The target is the ribosomal-protein-alanine acetyltransferase from Streptococcus, possibly one domain of it.

Target sequence: MRFKYTDQSVKWENNGETIEIHIENIIFADFDKDKNVIFIGVGKNFIASDFYYYSIDGVLILQYHESTDIISWGYNKKHEIEIPNKESVSFYPNQKLILVIYRISSELTSVTEMKILDLYGNLIYQVKSPEGYTMVYVTDVLSNQIKVVCDAVIEENRDSYGRDCFHFLLDLDTGKWTKLGLAY

Starting binder sequence: MLDDDERLIAAEMVIRRLLAAEGFSEDTITDLLFRFREAFGGIGNTAPLYFEARHFARSFIRDARRRARRNR

Here is the predicted structure of the unmutated complex.
């Protein structure tokens, strides 16, 4: 698929048609081949604060903003949820899941939980961070397993070079975390 | 879709901007970009690297601030 973007538009071809989305202040845009969606981040100074998912037909599917507590999407009808203190939002249309990592308090930024929602907004799972770590963002969803990048929150969990970012695997059937290798 | 080099270049701009805004030297920025490319270069990426780049830079900044406080 031919795909390109500027700071003011995203453009691609689908079934011989050219589709163009006009949004100002685009920080990034890309076609996510595995999810078959267009993902757009909008903001200032290379920092995205507003995020949009579009179908390859040019229809807005899901959006969220760092400045609000609202995540909204379309699935047969419009859905909205309110989750304060969002750290990250991950949309997996093939698995029909929305995964939200959030800080449990605006004051304790090192303590996170994750809500996993279906596309009707129903809570499917709620999980705590691995002990001694905090969750930052989801990197993959495979069957009943979630791959998550986590930061160490205690010194003992850093390596000898001070590295503190690791991939973790969550097994949704057991609720158990497996620490994988360094994320970086 | 964007190719791997385009995704890496876009991600590196995020890192450069974040570190420059915090006052880090060009030598430090260049070293961090080299580390980022070692971690994410040469592997087929199917999605934008924005969150990876943002988190990578923020982690470095946090660690540098922690070290500075400890040395006081």
């Amino acid at each position: 698929m031919r795909f390109k973007y500027t700071d003011q538009s995203v453009k691609w071809e689908n079934n011989g048609e050219t589709i163009e989305i006009h949004i100002e202040n685009i920080i990034f845009a890309d076609f996510d081949k595995d999810k078959n969606v267009i993902f757009i981040g909008v903001g200032k100074n290379f920092i995205a604060s507003d995020f949009y998912y579009y179908s390859i037909d040019g229809v807005l599917i899901l959006q969220y903003h760092e400045s609000t507590d609202i995540i909204s999407w379309g699935y047969n009808k419009k859905h909205e949820i309110e989750i304060p203190n969002k750290e990250s939002v991950s949309f997996y249309p093939n698995q029909k899941l929305i995964l939200v990592i959030y800080r449990i308090s605006s004051e304790l930024t090192s303590v996170t939980e994750m809500k996993i929602l279906d596309l009707y907004g129903n809570l499917i799972y709620q999980v705590k961070s691995p002990e001694g770590y905090t969750m930052v963002y989801v990197t993959d969803v495979l069957s009943n397993q979630i791959k998550v990048v986590c930061d160490a929150v205690i010194e003992e969990n850093r390596d000898s070079y001070g590295r503190d970012c690791f991939h973790f695997l969550l097994d949704l059937d057991t609720g158990k975390w497996t620490k994988l290798g360094l994320a970086y | 879709m964007l190719d791997d080099d385009e995704r890496l270049i876009a991600a590196e701009m995020v890192i450069r901007r974040l570190l420059a805004a915090e006052g880090f030297s060009e030598d430090t920025i260049t070293d961090l970009l080299f580390r980022f490319r070692e971690a994410f270069g040469g592997i087929g990426n199917t999605a934008p690297l924005y969150f990876e780049a943002r988190h990578f830079a923020r982690s470095f900044i946090r660690d540098a601030r922690r070290r500075a406080r400890r040395n006081r």

Every structure here was computed, and every change in binding reflects how a structure prediction model scored the modelled interface; nothing was measured.

The first mutant carried L18F + R54K. With these mutations, the predicted hold of the binder on the target loosened, so the starting design remained the template. L18, on the binder's first helix, had rested against target I47, and F18 did the same. On the third helix, R54 had formed a salt bridge with target E66, and K54 kept it, as both side chains are positively charged. The visible losses were at the binder's first residue, M1, which gave up a backbone hydrogen bond to the target's own M1 and its contact with target F31. These contacts don't show which mutation was responsible.

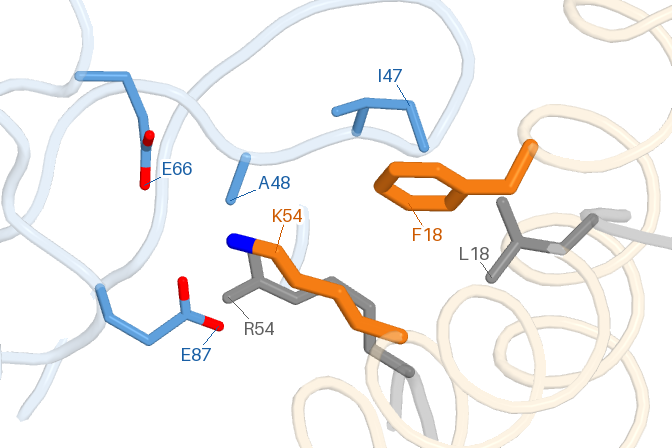
Close-up of L18F and R54K, with the old side chains in gray, the new ones in orange and target residues I47, A48, E66 and E87 in blue. In every panel, a dashed line is a polar contact in that particular model; a bond that most other predictions lack is treated as absent in the text.

Next came R7F + F40I + E52N + R66K. This mutant was predicted to bind the target far less tightly than the template, which stayed as it was. R7, on the first helix, had paired with target D30 and hydrogen-bonded to the backbone of target F31; F7 lay against target Y5 instead. F40, on the second helix, had touched target Y184, but I40 touched nothing steadily. N52 gained hydrogen bonds to target Y137 and Y184, and K66 stayed near target R158, a like charge. The whole pose shifted. Losing the positive charge opposite D30 probably hurt, though four mutations came together.

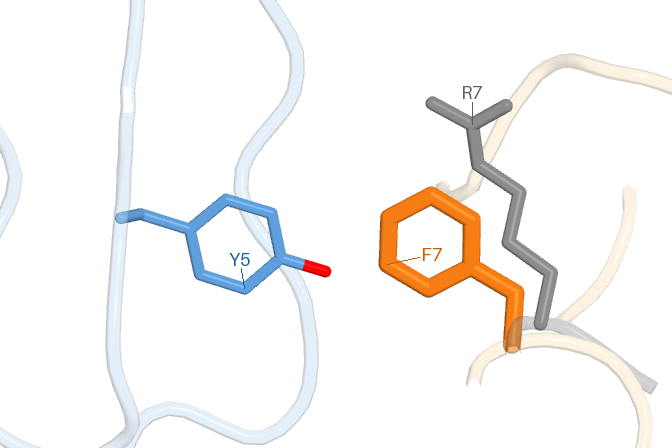
Close-up of R7F, with the old binder laid onto the new pose and target residue Y5 drawn.

The third mutant combined R17Q + L32A + D63F. Predicted binding improved, and all three mutations passed into the template. On the first helix, Q17 kept R17's contacts with target N45 and F46. Position 32, on the second helix, touched no target residue before or after. The clearest change was near the end of the third helix: D63 had only grazed target G162, while F63 lay against G162 and R163. The larger, nonpolar ring plausibly covered more of the target there, but the gain belongs to the set.

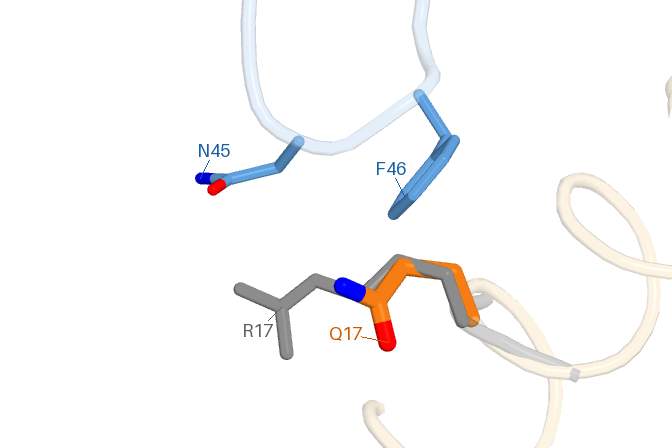
Close-up of R17Q beside target residues N45 and F46.

A47P + Y50L + F63L + R66F followed. With these four mutations, the computed hold on the target loosened greatly, and the template stood. The model could not place this mutant reliably, so its new contacts can't be read. In the template, Y50 touched target F28, I47 and A48 and hydrogen-bonded to the backbone of A48, while R66 formed a salt bridge with target D164. Leucine has no hydroxyl to make that hydrogen bond, and phenylalanine has no charge to offer D164. Either loss may have contributed.

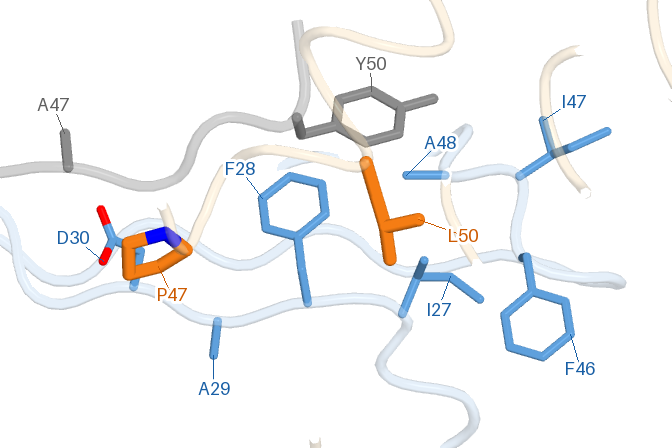
Close-up of A47P and Y50L near target residues I27, F28, A29, D30, F46, I47 and A48.

The next mutant had A47D + P48D + R62A. It was expected to bind far less tightly than the template, which was kept. Again the model gave no dependable placement. A47 and P48 sit at the start of the third helix: A47 lay close to target D30 and D32, and P48 touched F28 and D30. Further along, R62 paired with target D151 and D164. This mutant put two negative charges near target aspartates and removed a positive one that faced two more, so charge repulsion is a likely cause.

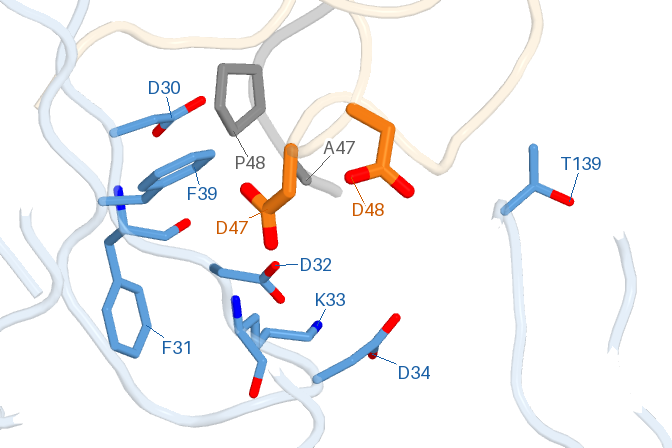
Close-up of A47D and P48D, with the mutant laid onto the earlier design's pose and target residues D30, F31, D32, K33, D34, F39 and T139 drawn.

L2A + E52Y came next. Predicted binding worsened, and the template did not change. L2, in the loop before the first helix, had reached target F3, Y5 and D30; A2 held on to none of them, presumably because its side chain is too short. On the third helix, Y52 kept the contact with target Y137 and added Y184. That extra aromatic contact did not make up for the rest of the change, which included losing the backbone hydrogen bond between the two M1 residues.

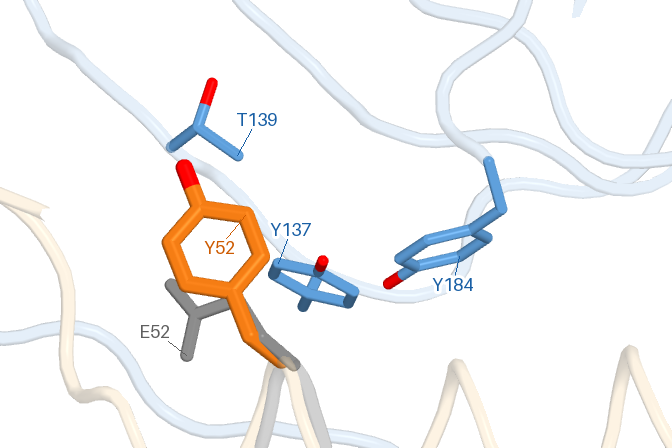
Close-up of E52Y with target residues Y137, T139 and Y184.

Then came A47R + F51I + F56W + R62K, all on the third helix. With them, the predicted hold was about unchanged, and the template stayed. R47 remained only a marginal neighbor of target D30 and D32. I51 kept target F51 but lost F39. W56 still lay against target Y184, one aromatic ring replacing another. K62 kept both salt bridges, to target D151 and D164, which suggests that positive charge matters more at this position than arginine's exact shape.

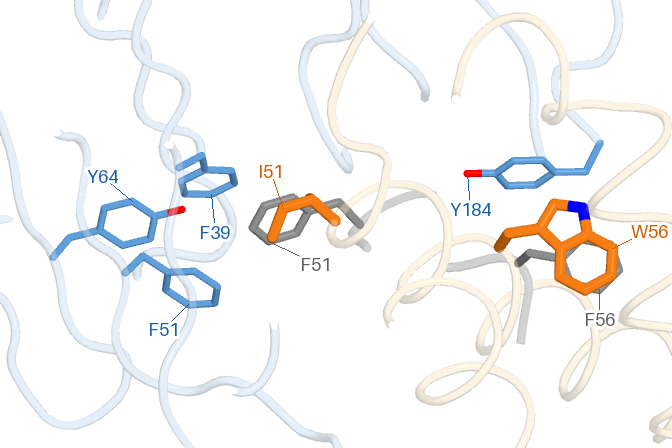
Close-up of F51I and F56W with target residues F39, F51, Y64 and Y184.

The following mutant carried L2M + R62N + F63S + R66H. It should bind the target far less tightly than the template, according to the model, so none of it was kept. M2 held the same three target residues as L2. The losses lay at the other end of the binder: N62 made no steady contact, S63 swapped its nonpolar contacts for one hydrogen bond to the backbone of target G162, and H66 turned to target E155 and R158, losing the salt bridge with D164. Uncharged N62 could not replace R62's salt bridges, a probable part of the drop.

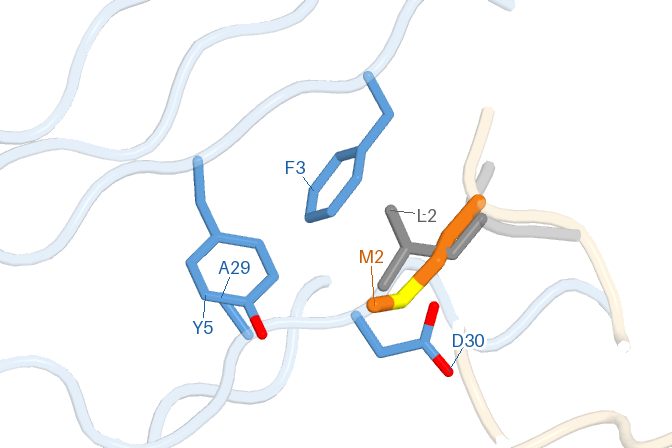
Close-up of L2M with target residues F3, Y5, A29 and D30.

M13R + R35D + P48L + F51Q came next. Predicted binding improved, and all four mutations entered the template. R13, on the first helix, still lay against target F46, and position 35, on the second, touched nothing in either version. On the third helix, L48 left target F28 and D30 for Y137 and T139, and Q51 left F39 and F51 for Y137. The first helix also gained contacts with target F28 and I47. Leucine's nonpolar side chain suits its new neighbors, but the contacts can't divide the credit.

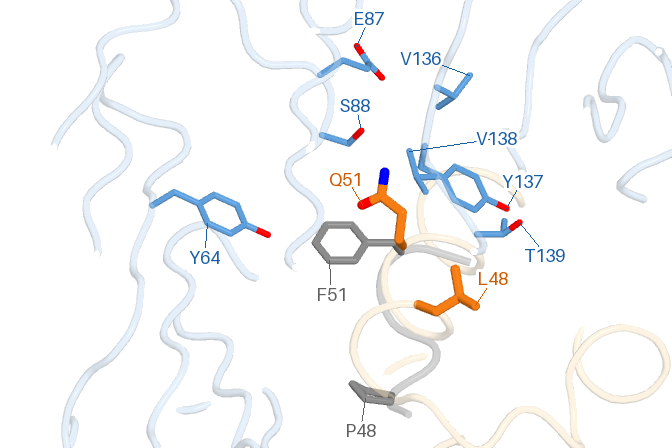
Close-up of P48L and F51Q with target residues Y64, E87, S88, V136, Y137, V138 and T139.

R7Y + F56V was tried on this new template. With the pair, the modelled hold loosened greatly, and the template stood. Y7 replaced the salt bridge to target D30 with a hydrogen bond, and V56 kept contact with target Y184. Nearby, L2 lost its contacts with D30. Tyrosine is neutral and valine is smaller than phenylalanine and not aromatic, so either swap could have weakened the fit.

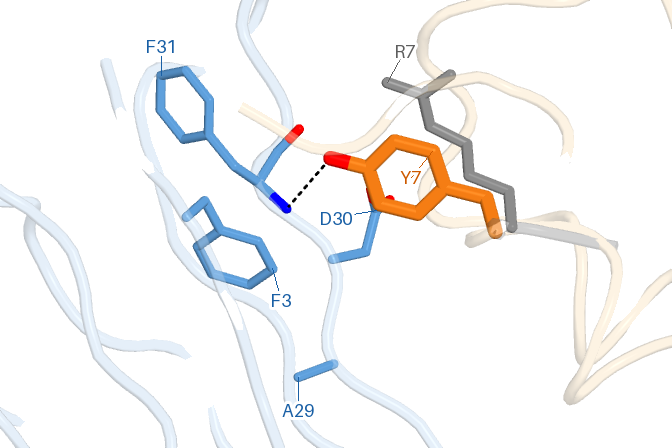
Close-up of R7Y with target residues F3, A29, D30 and F31.

R7K + L48K + R54Q + S59N followed. This mutant was predicted to bind less tightly than the template, which was retained. K7 kept the positive charge but no steady contact. K48 drew away from target Y137, and Q54 lost both the salt bridge with E66 and the hydrogen bond to the backbone of A48. N59 added target C165 to S59's contact with Y184. Q54's missing charge offers one plausible reason for the decline.

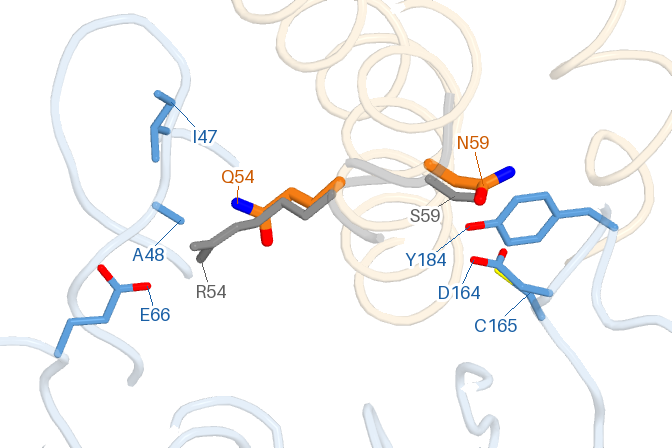
Close-up of R54Q and S59N with target residues I47, A48, E66, D164, C165 and Y184.

The next mutant combined R7Y + L48D + R58H. Predicted binding worsened greatly, leaving the template as it was. Y7 now lay against target F28 and D30 without a salt bridge. D48 lost L48's firm contacts with Y137 and T139, and H58, on the third helix, lost R58's salt bridge with target E87. Two positive side chains had gone and a negative one had arrived, a poor trade, most likely, on a target surface with many acidic residues.

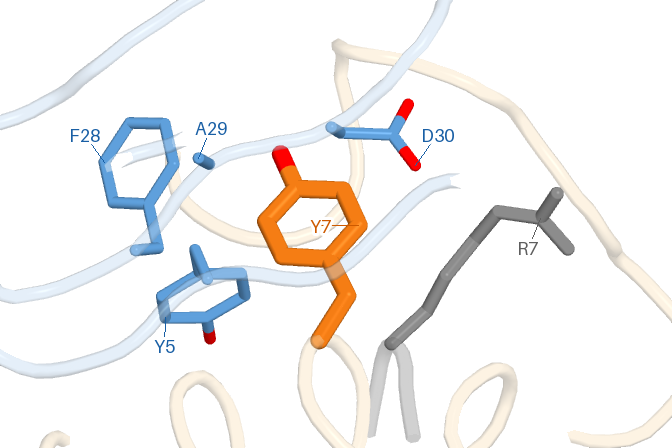
Close-up of R7Y with target residues Y5, F28, A29 and D30.

E52K + F56Y came next, both on the third helix. With them, the predicted hold tightened, and both joined the template. K52 still lay against target Y137 and Y56 against Y184, though position 56 lost its backbone hydrogen bond to Y184. Elsewhere, N45 gained a hydrogen bond to target D32 and Y50 a contact with I27, while R7 lost its salt bridge with D30. The contacts at the two mutated positions barely changed, so they don't explain the gain.

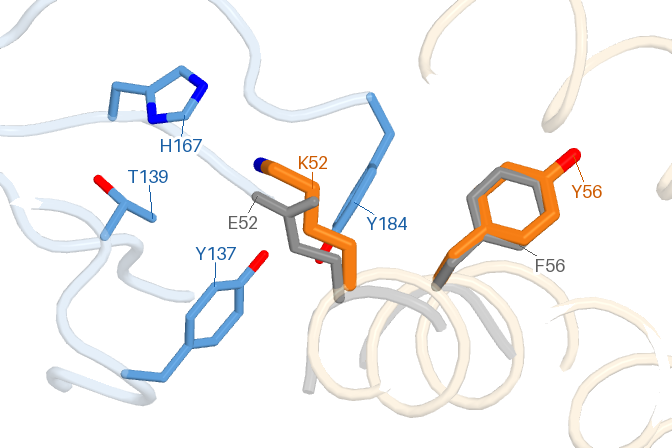
Close-up of E52K and F56Y with target residues Y137, T139, H167 and Y184.

V14A + A39H was then tested. This mutant should bind the target about as well as the template, by the model's estimate, and the template was kept. V14, on the first helix, had rested against target I47; the smaller A14 only skimmed F46 and I47. H39, on the second helix, touched nothing, as A39 had. The model seemed to tolerate the thinner contact at position 14.

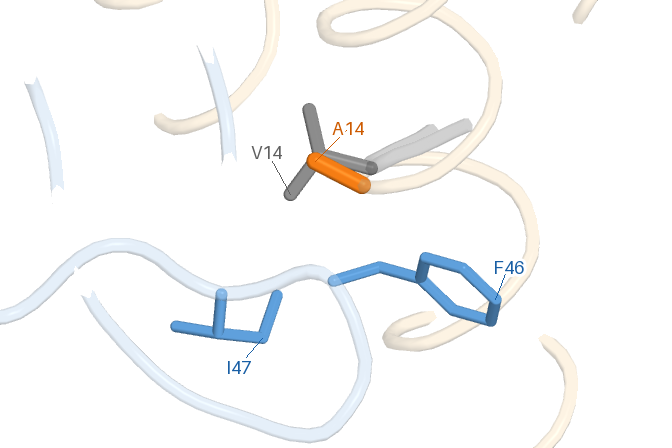
Close-up of V14A with target residues F46 and I47.

The last mutant carried D31A + R67K. Predicted binding held about level, and the template stayed. Neither position, one on the second helix and one on the third, had a steady target contact before or after, which fits the small effect.

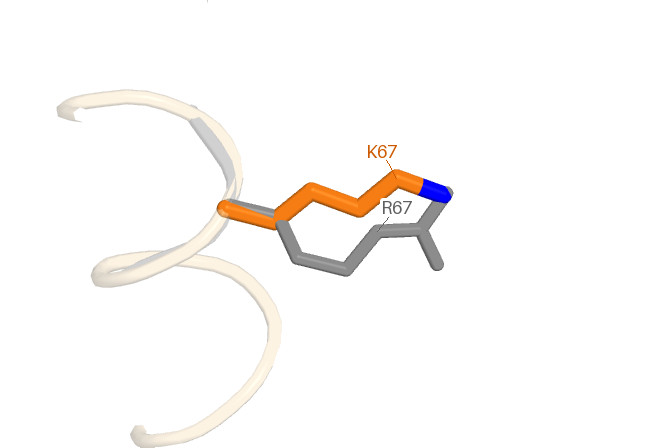
Close-up of R67K, with no target residue near enough to be drawn.

The best design was therefore the template that took in E52K + F56Y. It differs from the start by R17Q, L32A, D63F, M13R, R35D, P48L, F51Q, E52K and F56Y, and its predicted binding is far better.

Final binder sequence: MLDDDERLIAAERVIRQLLAAEGFSEDTITDALFDFREAFGGIGNTALLYQKARHYARSFIRFARRRARRNR

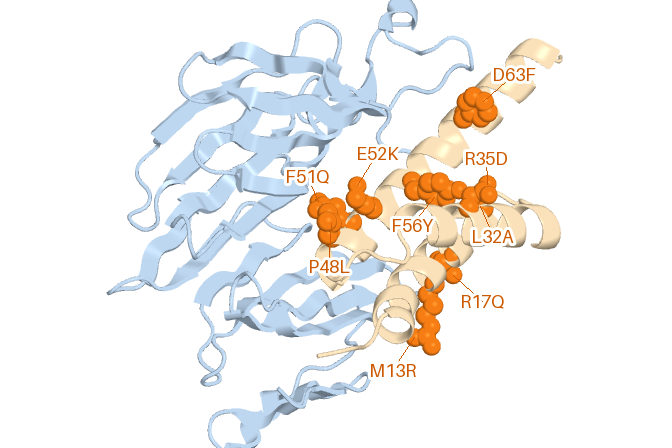
The whole final complex, with the target in pale blue, the binder in pale orange and the side chains that differ from the start as orange spheres.

What does this target want from a binder? The predictions favor a third helix that carries most of the interface. At 62, they favor a positive side chain facing target D151 and D164: lysine served about as well as arginine, while alanine and asparagine appeared only in much weaker mutants. Arginine also looks best kept at 54, 58 and 66, near target E66, E87 and D164, though every test there was mixed with other mutations.

Position 56 suits an aromatic ring against target Y184, and 63 seems to suit phenylalanine beside G162. At 48, leucine came with a gain, whereas lysine and aspartate came with losses. Y50 is worth keeping for its nonpolar contacts and hydrogen bonds, and L2 for its reach to F3, Y5 and D30. R7 is less clear: every replacement came with a loss, yet the best design does without its salt bridge to D30. Above all, the predictions advise against placing negative charge at 47 or 48, close to the target's own acidic residues, and against trimming the large side chains that cover its aromatic ones.